User: The target is a bacterial UDP-glucose/GDP-mannose dehydrogenase N-terminal domain-containing protein, and the binder is a nanobody.

Target sequence: MRKISVIGTGYVGLSTGVCLSDMGNTVVCVDKDKDKIDKLKNGQVPIYEPGMDKLLERNCVAGKLAFTTDLEKTVKHTDIIFLAVGTPSNEDGSADLTQVRTAIKNIAKQ

Starting nanobody: EVQLVESGGGVVQPGGSLRLSCAASGFTFSSYIMYWYRQAAGIERELIASIRNERVKYYVDSVKGRFTISRDNSENTMYLQMNSLRAEDTGLYYCAAPRDGYPPDPNNDDYGYWGQGTLVTVSS

Predicted structure:
Amino acid sequence: MRKISVIGTGYVGLSTGVCLSDMGNTVVCVDKDKDKIDKLKNGQVPIYEPGMDKLLERNCVAGKLAFTTDLEKTVKHTDIIFLAVGTPSNEDGSADLTQVRTAIKNIAKQ
Amino acid sequence: EVQLVESGGGVVQPGGSLRLSCAASGFTFSSYIMYWYRQAAGIERELIASIRNERVKYYVDSVKGRFTISRDNSENTMYLQMNSLRAEDTGLYYCAAPRDGYPPDPNNDDYGYWGQGTLVTVSS
């Protein structure tokens, strides 16, 4: 089984992290939003998805899923990194890649 | 200055019982999942039980039905009630907590907070 980091705890990031941990991987989800991370550490899922709260809790207590704001420490101890940051649309309809580029830059510093 | 101090280990006959305690300090105990690990001689530490609260617990198959994990958040203490003890339960029992959002890693003492361990010996 792999040590996996998931960068971003939006809907995609949470779904991916929970699923990967339930498959037997050790997963740490990272987000800069401390309030969101604190809620997730307490089993409070900030999005509505039936059954995700139970699946999240099961994998947390099994030691397979965790949440942090500490990108640097997490990246140092990971085999695989998933980028799950947002790509919102610009006013002209193209993808806004600012969040993706920022995440890659921060990982590269590590 | 996080500290985890295990106690309650000892020598017991097969079929006997022991209750382990883990006294915690230096963090907001009630906010974290707490873990019990066990290490037999020559074997890596294994996760045997963990607890968020009384409704959310984990047990490895080898201890289900025999061990009960609990916590008292007003006393910052976690417990492991061990019943129907067997010789294979002999080992050093560690209390552990997450560190910097990372769960304990049995292969690296720097990942997680760990106690010193308390020895449980099950022998005739």

How does this design sit?

Model: All structures and changes in binding here are computed, not measured. Numbering is sequential along each chain, with no antibody scheme.

The nanobody's Ile33 and Tyr35 in CDR1, and Ser50, Val56 and Tyr58 in CDR2, gather around the target helix bearing Cys60, Val61 and Ala62. Nearby, its Arg52 forms a salt bridge with target Glu57. CDR3 lies across target Val28, Ala66 and Thr68, all in strands, and reaches the helical Lys73 and His77.

User: What do p.Tyr35Phe and p.Val56Ala do together?

Model: They are predicted to improve binding. Position 35 trades a hydrogen bond to the target's Cys60 backbone for packing against Gly63, while position 56 shifts from target Val61 to Glu57. Neither substitution can be credited alone. This mutant becomes the working design, the baseline for comparison.

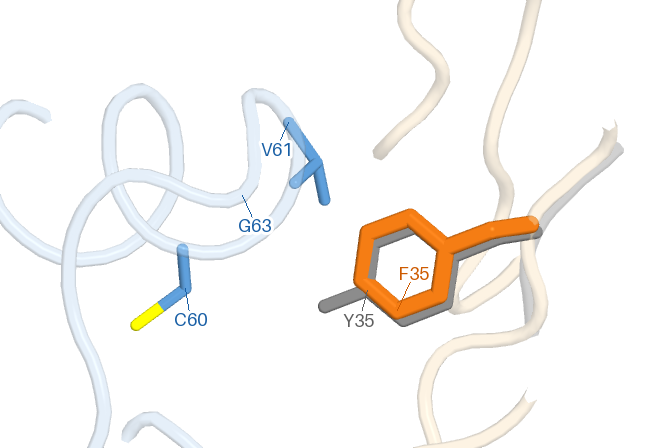
Here p.Tyr35Phe is shown with the old side chain gray, the new one orange, and target Cys60, Val61 and Gly63 blue. Each close-up shows one of several predicted models, with close polar atoms joined by dashes; the text counts only contacts that most of the models share.

User: What about p.Asp110Tyr with p.Tyr111Phe, in CDR3?

Model: The mutant ranks about the same and is not kept. Tyr110 rests against target Lys73 and His77, which aspartate only grazes. However, Tyr111's hydrogen bonds to both disappear, as does binder Asn108's to His77, so gains and losses may cancel.

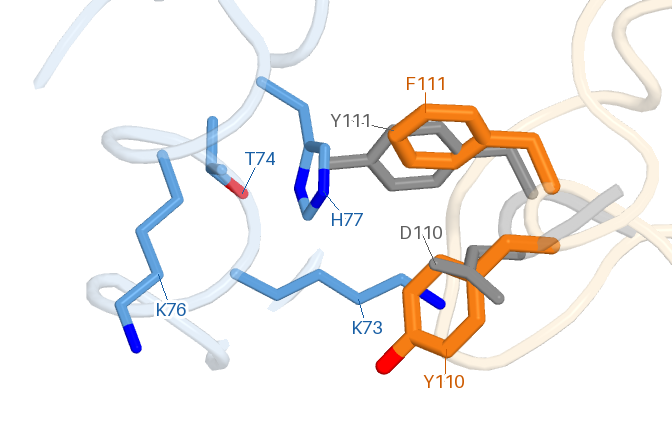
The substitutions p.Asp110Tyr and p.Tyr111Phe appear beside target Lys73 and His77.

User: And p.Arg52Tyr with p.Tyr111Phe?

Model: This is a poorer predicted binder. Tyr52 hydrogen-bonds to target Asn42, but gives up arginine's salt bridge to Glu57 and its bond to the Lys41 backbone. Position 111 also loses its hydrogen bonds, so both changes may contribute.

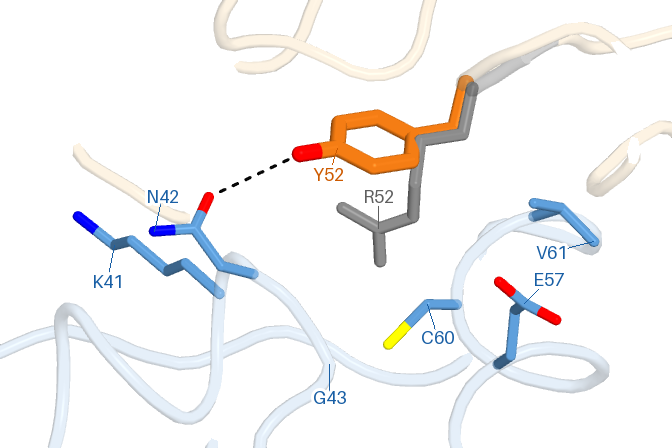
Target Lys41, Asn42 and Glu57 surround p.Arg52Tyr.

User: Suppose p.Tyr111Phe comes with p.Asn108Asp?

Model: Predicted binding is essentially unchanged, and the working design stays. Both positions stop hydrogen-bonding to target His77, though Phe111 lies against it and Lys73. Those bonds seem dispensable here.

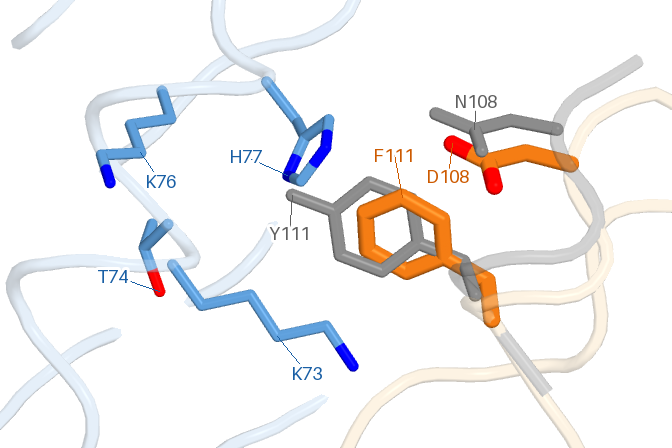
This view shows p.Asn108Asp and p.Tyr111Phe near target Lys73 and His77.

User: How does p.Ser50Lys fare?

Model: It ranks far worse. The small serine hydrogen-bonds to the backbone of target Val61, and a long, charged lysine probably cannot fit there. The mutant has no reliable modelled placement, so its contacts are unknown.

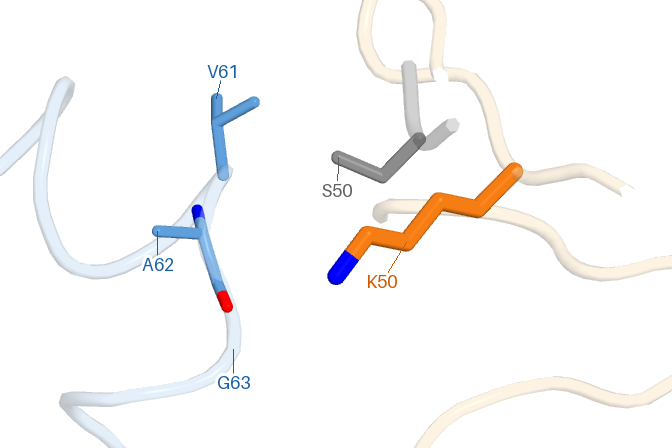
Target Val61, Ala62 and Gly63 are drawn around p.Ser50Lys.

User: What happens with p.Tyr102Asn, in CDR3?

Model: It ranks level with the working design and is not adopted. Tyrosine leans on target Val28, whereas asparagine hardly reaches it, suggesting that the ring contributes little.

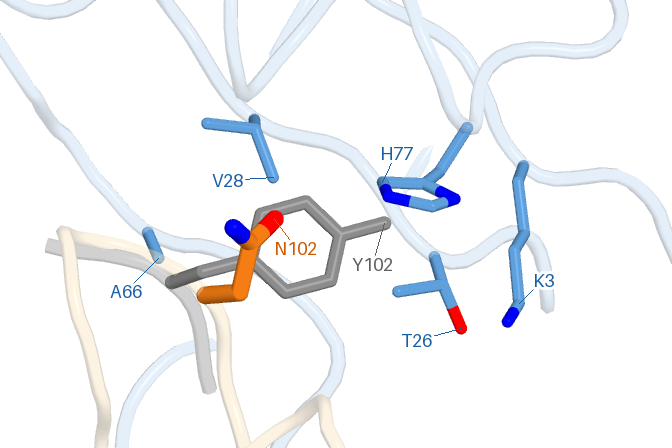
The substitution p.Tyr102Asn is shown near target Val28 and Ala66.

User: And next door, p.Pro103Phe?

Model: It is predicted to bind about as well, so proline stays. Phenylalanine retains the contacts with target Gly63 and Ala66 and adds Cys60 and Leu65. The contacts do not explain why this brings no gain.

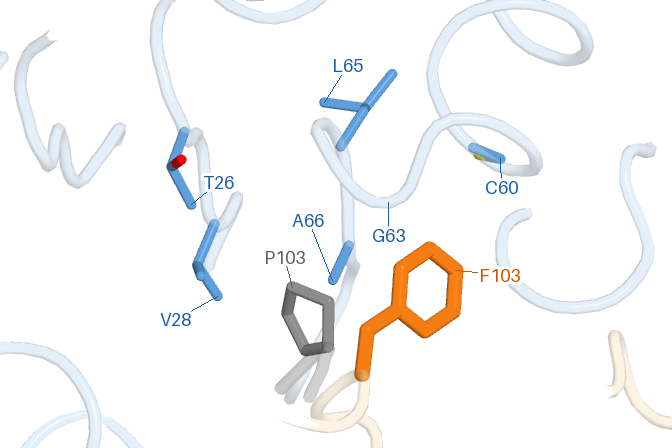
Target Cys60, Gly63, Leu65 and Ala66 frame p.Pro103Phe.

User: What about p.Ile33Phe with p.Pro103Leu?

Model: The pair is predicted to impair binding severely. Ile33 normally sits against target Cys60 and Val61, and Pro103 against target Gly63 and Ala66, but this mutant cannot be placed with confidence. Crowding at 33 is plausible, since 103 accepts phenylalanine, though neither change is isolated.

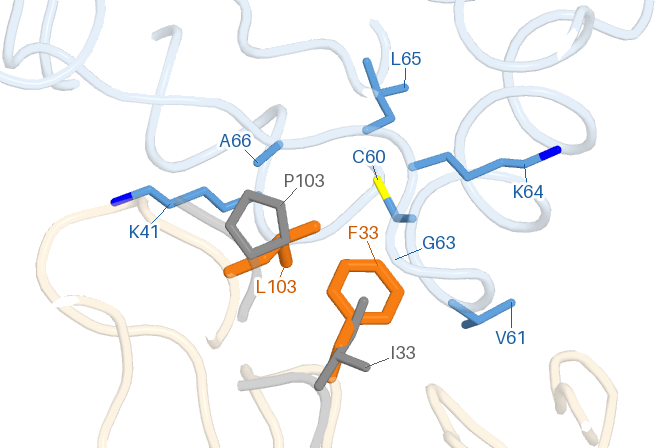
Here p.Ile33Phe and p.Pro103Leu appear with target Cys60, Val61, Gly63 and Ala66.

User: How about the reversion p.Phe35Tyr, plus p.Arg52Leu?

Model: That mutant is predicted to bind worse. Leucine touches target Glu57 but cannot supply the salt bridge or the hydrogen bond to Lys41. Tyr35 only skims target Cys60 and Val61, and binder Asn108 loses its bond to target His77. Either substitution could be responsible.

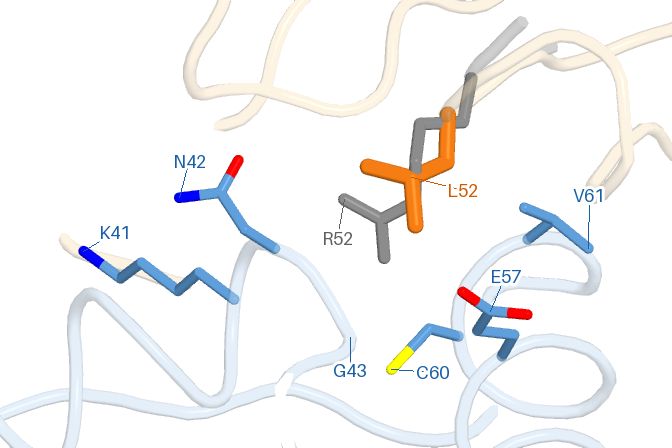
The substitution p.Arg52Leu is drawn with target Lys41, Asn42 and Glu57.

User: What comes of p.Tyr58Asn and p.Asp100Lys?

Model: Together they are predicted to diminish binding. Asn58 still meets target Val61 and Ala62, and the backbone at CDR3 position 100 still bonds to target Thr68. However, a salt bridge with target Lys73 gives way to neighbouring positive charges. Repulsion is a possible cause, as is losing the ring at 58.

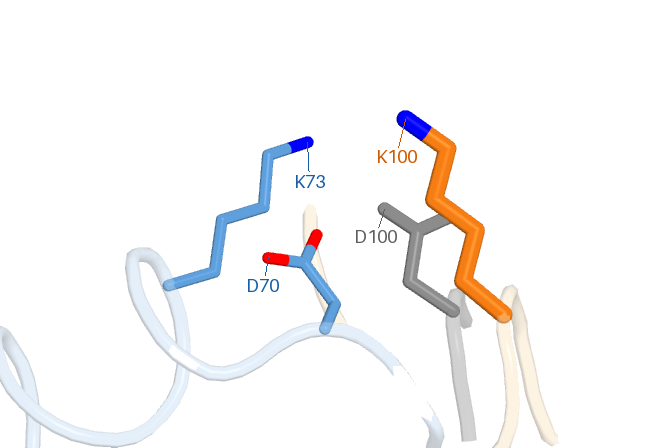
Target Asp70 and Lys73 are shown beside p.Asp100Lys.

User: And p.Arg52Asn with p.Gly101Leu?

Model: This is a much poorer predicted binder, with no dependable pose. Asparagine lacks the charge that pairs Arg52 with target Glu57. Gly101 in CDR3 lightly brushes target Lys41 and the Ala66 to Thr68 strand, where leucine might clash or distort the loop.

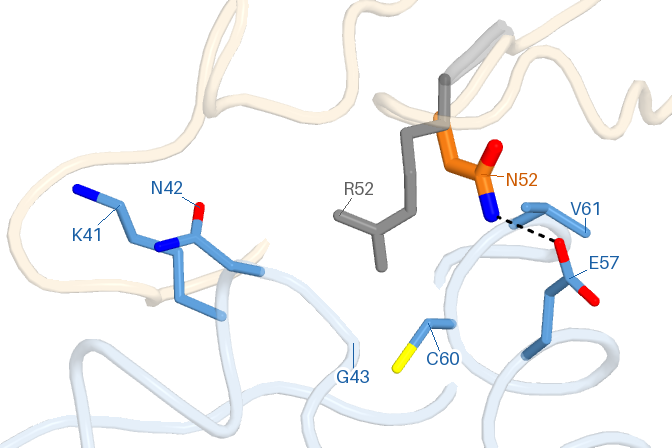
This view places p.Arg52Asn among target Lys41, Asn42 and Glu57.

User: What if p.Arg52Tyr accompanies p.Tyr58Leu?

Model: The mutant ranks far worse, and its placement is uncertain. It removes both arginine's salt bridge and the ring covering target Val61 and Ala62, which may loosen CDR2's hold on that helix.

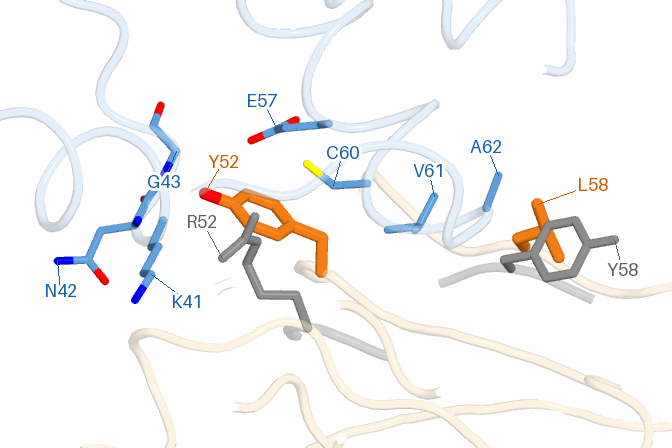
Target Lys41, Glu57, Val61 and Ala62 appear with p.Arg52Tyr and p.Tyr58Leu.

User: What does p.Asp110Ala do?

Model: Predicted binding holds steady, and aspartate is retained. It has only glancing contact with target Lys73 and His77, and alanine still grazes His77. Binder Asn108's hydrogen bond goes without evident cost.

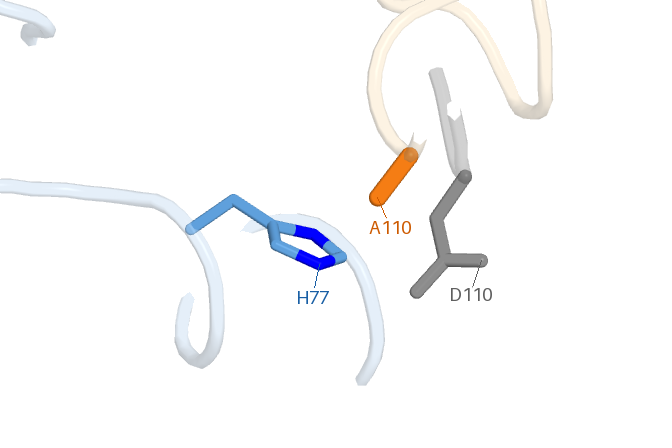
The substitution p.Asp110Ala is shown next to target His77.

User: And p.Arg99Tyr, in CDR3?

Model: It ranks about equally and is left behind. Tyrosine replaces a positive charge near target Lys73 with packing, and binder Tyr102 gains a hydrogen bond to the target's Asp70 backbone. Why these contacts yield no benefit is unclear.

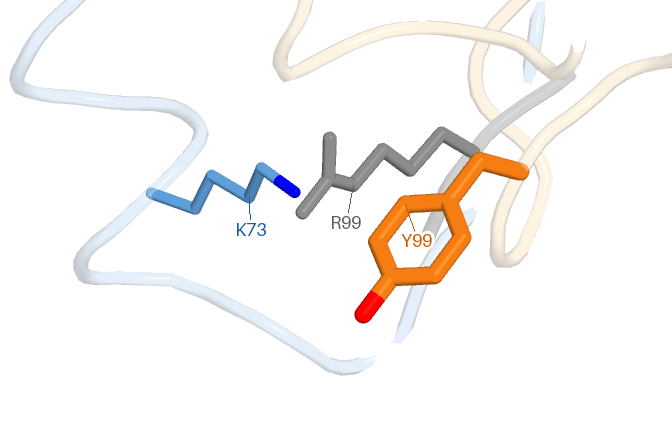
Target Lys73 is drawn alongside p.Arg99Tyr.

User: How does p.Ser50Met compare?

Model: It is predicted to bind far worse, and no trustworthy pose emerges. Like lysine, methionine removes the hydroxyl that bonds to target Val61. Since it is uncharged, bulk or the missing bond is the likelier shared cause.

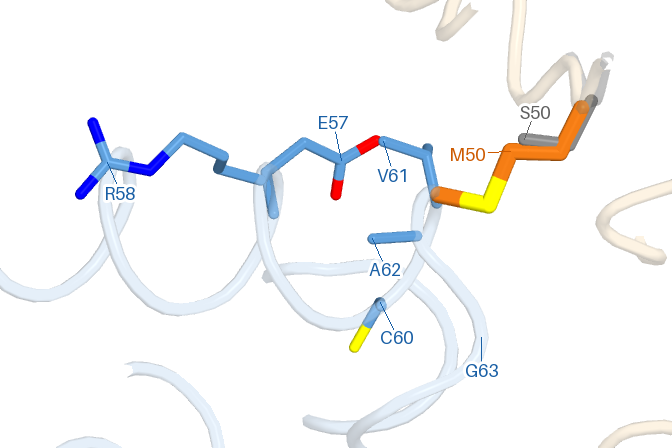
Overlaid on the working design's pose, p.Ser50Met appears with target Cys60, Val61 and Ala62.

User: What about p.Tyr102Leu?

Model: It is predicted to boost binding and joins the working design. Leucine keeps the contact with target Val28 and also meets Thr68 and Lys73, although binder Pro103 loses touch with target Gly63. A branched, nonpolar side chain may fit this surface more closely than tyrosine or asparagine.

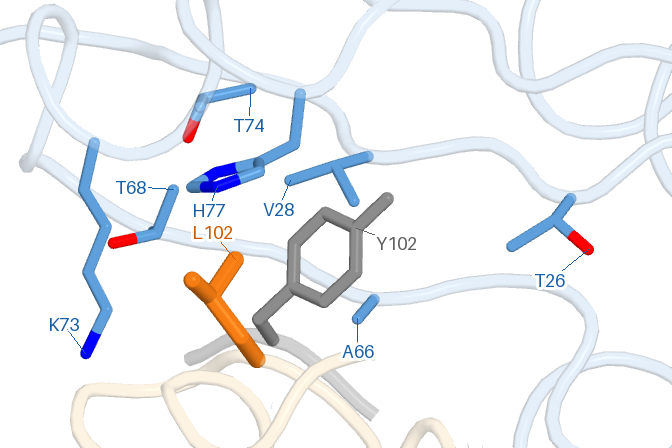
Target Val28, Thr68 and Lys73 surround p.Tyr102Leu.

User: And p.Tyr32Asn with p.Leu102Lys?

Model: This is a better predicted binder, and both substitutions are kept. Lys102 leaves target Val28, lies along Thr68, Lys73 and Thr74, and forms a salt bridge with Asp70. Binder Pro103 now covers target Val28. Binder Asp100 loses its bridge to target Lys73, while Asp110 gains bridges to target Lys73 and Lys76. Position 32 in CDR1 makes no steady contact before or after, so lysine is the likelier contributor, though it is not tested alone.

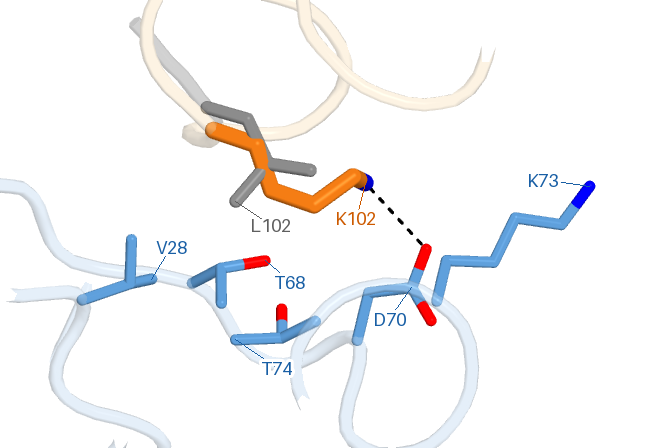
The substitution p.Leu102Lys appears among target Thr68, Asp70, Lys73 and Thr74.

User: Which design ranks best overall?

Model: The one carrying p.Tyr32Asn, p.Tyr35Phe, p.Val56Ala and p.Tyr102Lys. It ranks far better than the start, with a confidently predicted interface.

Final nanobody: EVQLVESGGGVVQPGGSLRLSCAASGFTFSSNIMFWYRQAAGIERELIASIRNERAKYYVDSVKGRFTISRDNSENTMYLQMNSLRAEDTGLYYCAAPRDGKPPDPNNDDYGYWGQGTLVTVSS

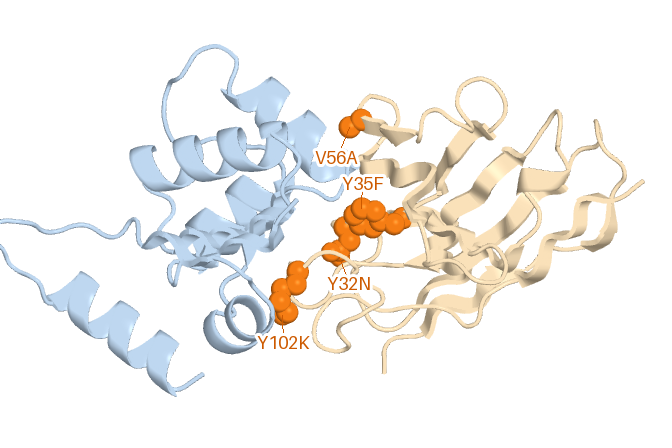
The whole complex shows the target in pale blue and the nanobody in pale orange, with side chains that differ from the start as orange spheres.

User: What does this target want from a binder?

Model: Around the target's Glu57 to Ala62 helix, the predictions favor a small hydrogen-bonding serine at binder position 50 and a long, positive arginine at 52. Ile33 and Tyr58 supply packing, and Phe35 with Ala56 is favored as a pair. Every mutant replacing Ile33, Arg52 or Tyr58 ranks worse, though each carries a second substitution.

In CDR3, they favor leucine at 102 or, more so alongside Asn32, a lysine that reaches target Asp70. Acidic Asp105 and Asp110 pair with target lysines, Pro103 and Tyr111 provide packing, and Asp100's backbone bonds to target Thr68.

The predictions argue against long side chains at 50 and, less certainly, added bulk at 33 or 101 and positive charge at 100. Extra aromatic contact at 99, 103 or 110 brings no predicted gain in these mutants.